Interviewer: The target is a Xanthomonas diguanylate cyclase: MMRQLEYRASHDVLTALPNRREAERVLQQWLDEAQAGGAPLALALADIDHFKRINDAHGHEVGDAVLRAVGEVLADQEHAHCFAARHGGEEFLLAVTGLEAAHARALFEQQRQRLGTIAIAADEATVQCTASMGMAMSNEAHSRRELLALADRRLYHAKRQGRDRLIDQ

The starting nanobody, numbered sequentially, is: EVQLQESGGGLVQAGGSLRLSCAASGRTPNIRRMGWFRQAPGKEREFVAEIYRKVVVTYYADSVKGRFTISRDNAKNTVYLQMNSLKPEDTAVYYCAAKERGVPGWGYWGQGTQVTVSS

Designer: Every structure and outcome here comes from prediction, with no measured affinity behind it.

Interviewer: What do the binder substitutions Y52F and Y59E do?

Designer: In CDR2, Y52 rests against target V73 and R114, and Y59 against Q110, Q113 and R114. The modelled interface deteriorates sharply, leaving no reliable placement. Losing the hydroxyl at 52 or the ring at 59 could be responsible.

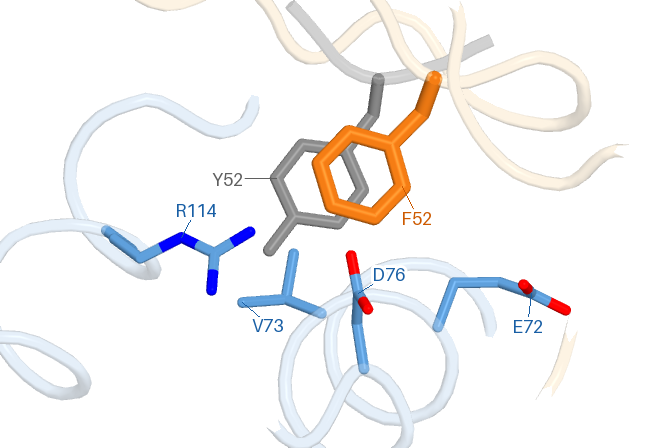
Y52F near target V73 and R114, with the old side chain gray, the new orange and target residues blue. Each close-up shows one of several predicted models, with close polar atoms joined by dashes; the description keeps to bonds found in a majority of the models.

Interviewer: And Y52D with G105T, at a CDR3 position without steady contact?

Designer: That ranks far lower and finds no settled position. Aspartate removes the ring and may be repelled by target E72 and D76.

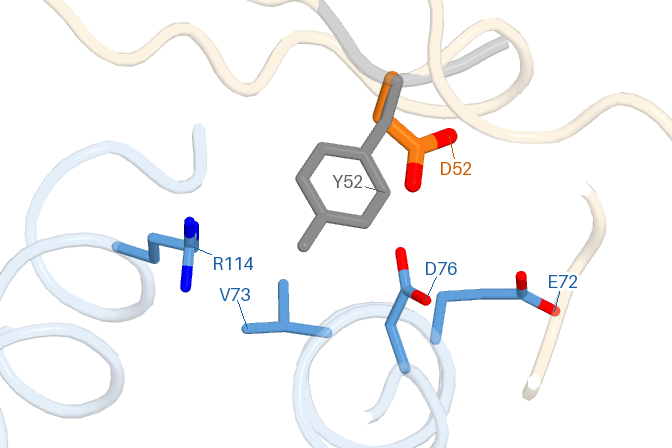
Y52D overlaid on the earlier pose, near target E72, V73 and D76.

Interviewer: What about Y52A with T58I, where the binder's threonine makes a backbone hydrogen bond with target T117?

Designer: The pair is predicted to be very harmful, and its placement is uncertain. Alanine probably leaves a gap over target V73.

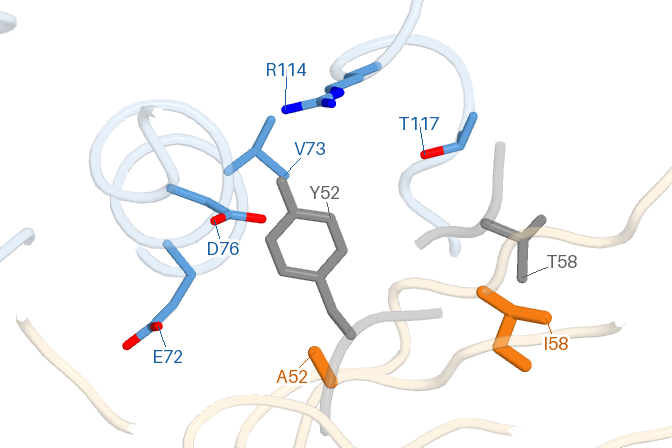
Y52A and T58I near target V73, R114 and T117.

Interviewer: How about Y52W, V57L and K99G?

Designer: Besides Y52, this changes V57, which touches target V73 and I118, and CDR3's K99, which forms a salt bridge with target D76. It ranks far lower, without a dependable pose. Crowding or the lost charge could explain it.

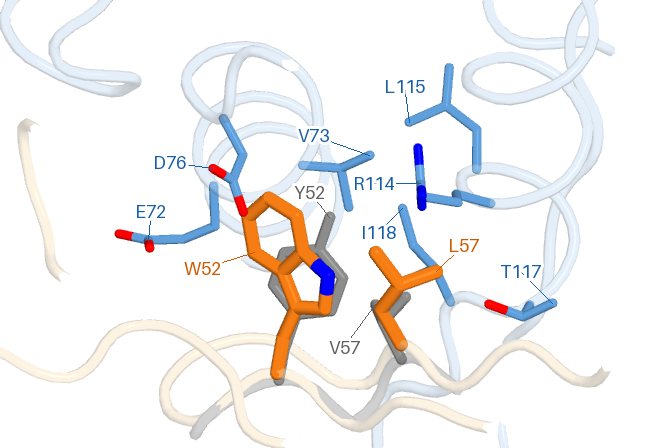
Y52W and V57L overlaid on the earlier pose, near target V73, R114 and I118.

Interviewer: And E50W with V55W?

Designer: Binder E50 pairs with target R114, while V55 lies against target A69 and E72. The modelled interface deteriorates badly and becomes ill-defined. The tryptophans may be too bulky.

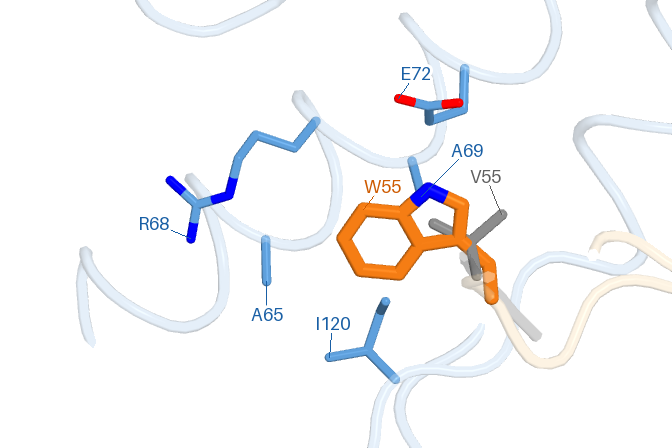
V55W overlaid on the earlier pose, near target A69 and E72.

Interviewer: What happens with R33K and E50S?

Designer: CDR1's R33 forms salt bridges with target D76 and E78 but sits near the positive R114, E50's partner. The modelled interface improves greatly, making this the working design. K33 keeps the D76 bridge, S50 has no steady contact, and binder Y52 gains a hydrogen bond to D76, although V56 loses its backbone bond to target A119. Smaller side chains may let the binder settle around D76, but neither substitution is tested alone.

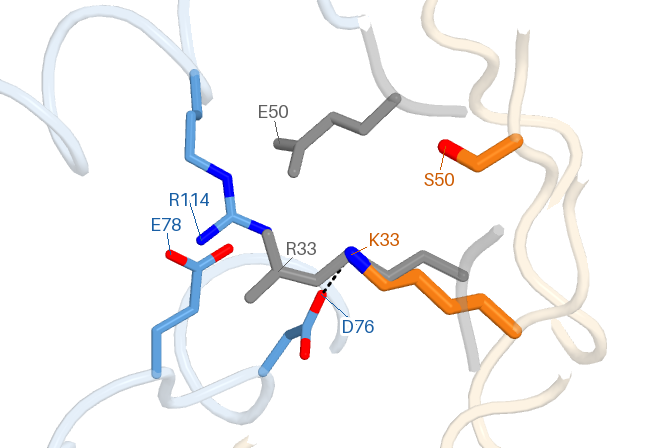
R33K and E50S near target D76, E78 and R114.

Interviewer: From there, what about R32N and Y59Q?

Designer: CDR1's R32 bridges to target E72 and touches A75 and D76; binder Y59 now meets R114 and T117. The trial ranks lower. N32 hydrogen-bonds to E72, and Q59 touches only R114. Losing the charge pair and some packing is a plausible cause.

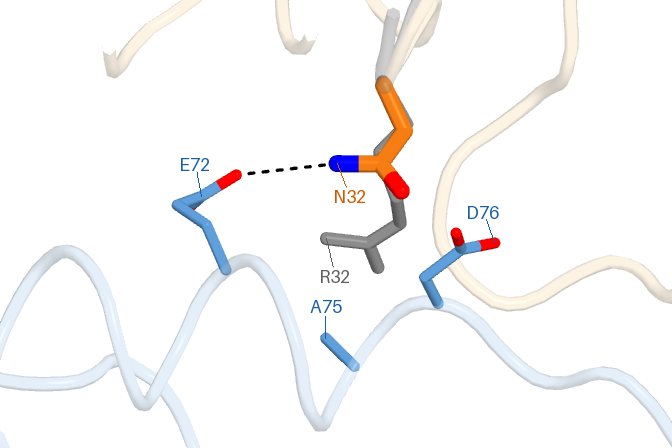
R32N near target E72, A75 and D76.

Interviewer: And R32V with K99W, replacing the partners of target E72 and D76?

Designer: They are predicted to be very harmful, with no convincing pose. Hydrophobic side chains probably suit this acidic patch poorly.

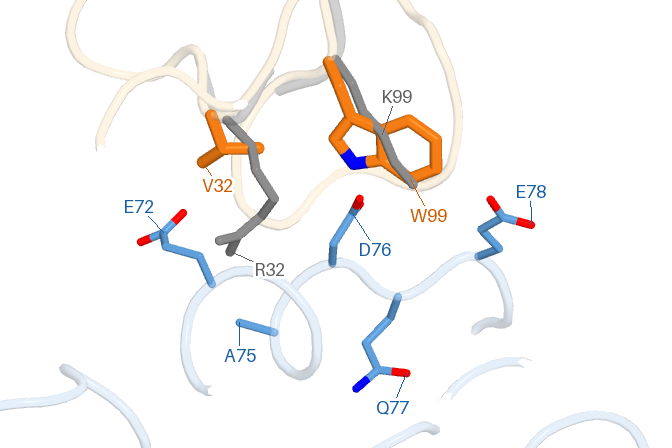
K99W and R32V overlaid on the earlier pose, near target E72 and D76.

Interviewer: How do R32N, Y52W and K54R fare?

Designer: All three original residues touch target E72, and Y52 also hydrogen-bonds to D76 and R114. The variant ranks far lower and cannot be placed reliably. Tryptophan may disrupt those bonds, adding to the lost charge at 32.

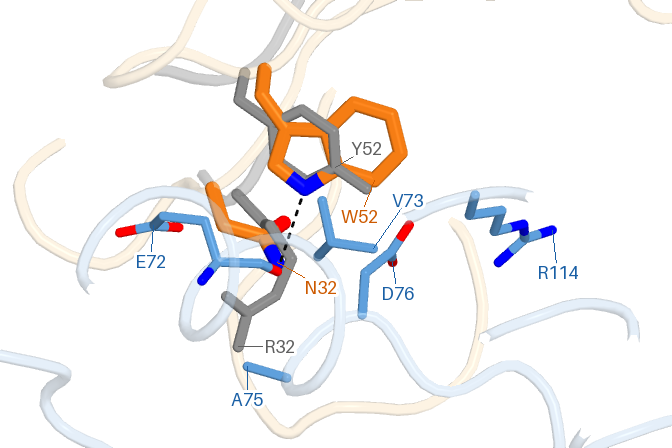
Y52W and R32N near target E72, D76 and R114.

Interviewer: What about R32Y, V55K and Y59Q?

Designer: Binder R32 and V55 both meet target E72, and Y59 lies against R114. The modelled interface deteriorates severely, with no clear arrangement. A positive charge at 55 apparently cannot stand in for the one at 32.

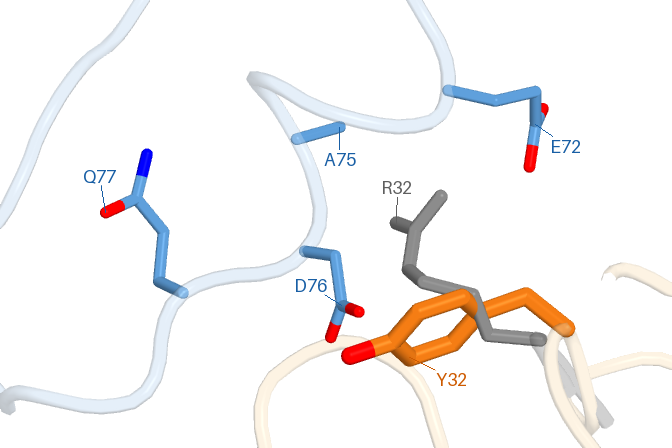
R32Y overlaid on the earlier pose, near target E72, A75 and D76.

Interviewer: And V55K with R32L and K99A, changing contacts with target A69, E72 and D76?

Designer: It ranks far lower, and its position is unresolved. Removing the salt bridges at 32 and 99 is a likely cause, though lysine may also fit poorly at 55.

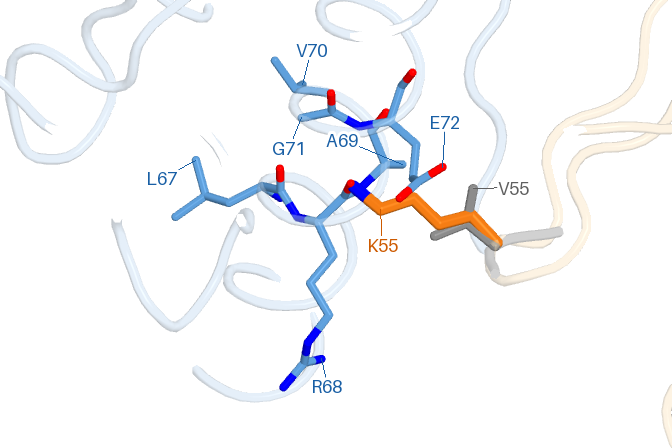
V55K overlaid on the earlier pose, near target R68, A69 and E72.

Interviewer: What do S50E, V56Y and Y59Q do?

Designer: Binder S50 has no steady partner, V56 only grazes target A119, and Y59 meets target R114 and T117. The modelled interface improves, and all three enter the working design. E50 regains its R114 salt bridge despite approaching target E78, Q59 hydrogen-bonds to R114, and Y56 rests on A119 with the backbone bond restored. These contacts may help collectively; Y59Q also appears in losing trials, so its own effect is unclear.

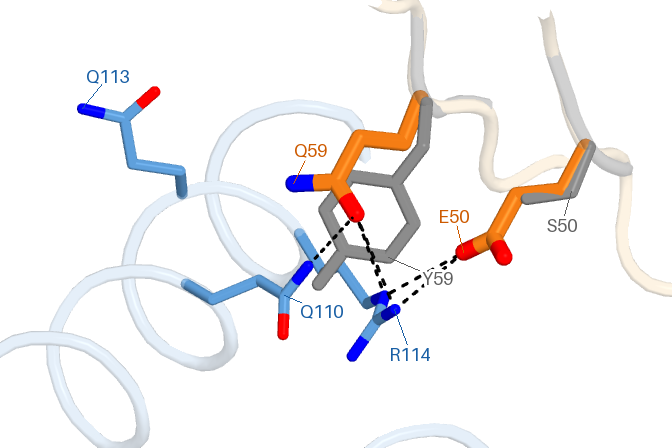
Y59Q and S50E near target Q110, Q113 and R114, with the old binder overlaid on the new pose.

Interviewer: How about V57H and P104Q?

Designer: Binder V57 nestles among target V73, R114 and I118, while CDR3's P104 skims the target loop from Q77 to A80. The pair is predicted to be very harmful, yielding no trustworthy pose. Histidine may be too large and polar for valine's niche.

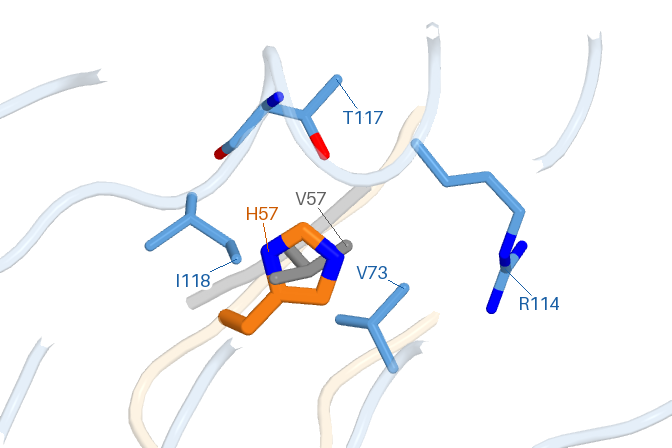
V57H near target V73, R114 and I118.

Interviewer: And Y52K with Y56E?

Designer: Binder Y52 contacts target E72, V73, D76 and R114, and Y56 covers target A119. The variant ranks far lower, with its placement in doubt. Flexible, charged side chains probably cannot reproduce the rings' packing.

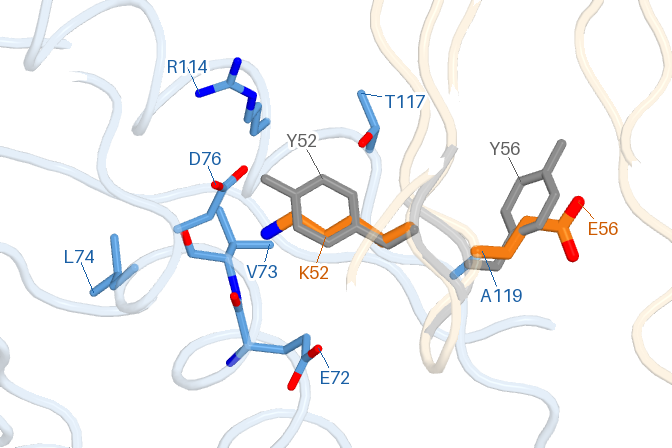
Y52K and Y56E overlaid on the earlier pose, near target D76, R114 and A119.

Interviewer: What happens with Q59F and V103N?

Designer: Binder Q59 hydrogen-bonds to target R114, and CDR3's V103 brushes target Q77. This ranks higher and becomes the working design. F59 gives up that bond but spreads across target Q110, Q113 and R114, while N103 stays peripheral. The ring's broader contact could explain the gain, though the substitutions are not separated.

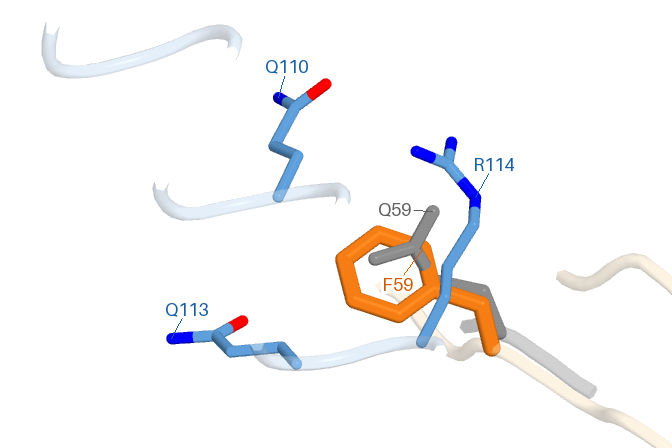
Q59F near target Q110, Q113 and R114.

Interviewer: And R32D with E50Y, where the old residues pair with target E72 and R114?

Designer: The modelled interface deteriorates greatly, and no reliable pose emerges. Aspartate probably repels E72. Since serine is tolerated at 50 in an earlier design, tyrosine's bulk may matter more than the lost charge.

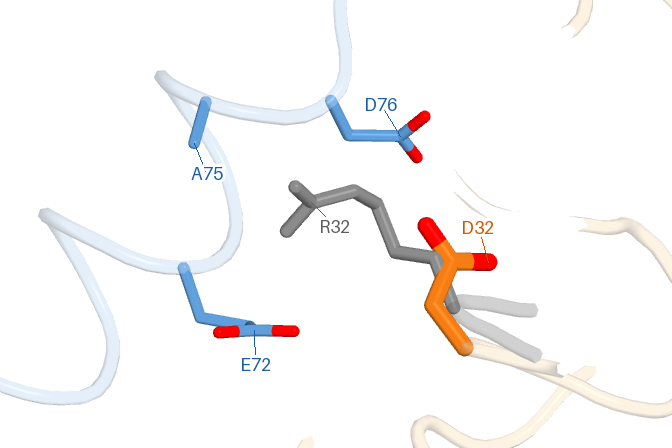
R32D near target E72, A75 and D76.

Interviewer: Which design is best overall?

Designer: The one carrying R33K, V56Y, Y59F and V103N relative to the start. It ranks far above the starting design, with a confidently predicted interface: EVQLQESGGGLVQAGGSLRLSCAASGRTPNIRKMGWFRQAPGKEREFVAEIYRKVYVTFYADSVKGRFTISRDNAKNTVYLQMNSLKPEDTAVYYCAAKERGNPGWGYWGQGTQVTVSS

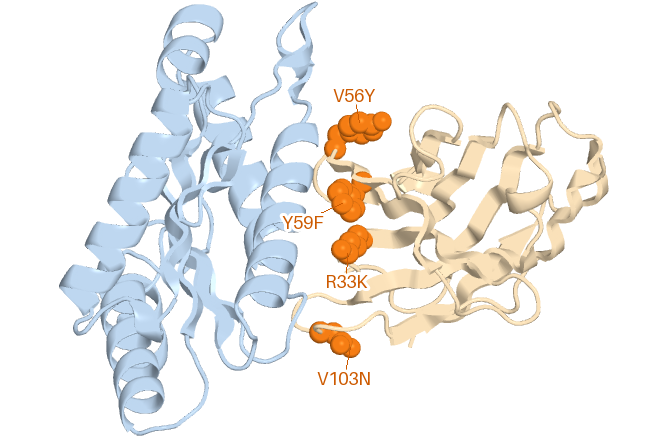
The final complex, with the target pale blue, the binder pale orange and side chains that differ from the start as orange spheres.

Interviewer: What does this target want from a binder?

Designer: The predictions favor positive side chains facing its acidic E72, D76 and E78, supplied by binder R32, K33, K99 and R101. Around target R114 they favor glutamate at binder position 50, tyrosine at 52, whose hydroxyl can reach D76, and phenylalanine at 59. Compact valines at 55 and 57 suit target A69, V73 and I118, while binder Y56 lies against A119 and bonds to its backbone.

They disfavor replacing Y52, removing the positive charge at 32 or 99, and adding bulk at 50, 55 or 57. Every trial combines substitutions, so these preferences are inferred from the overall pattern.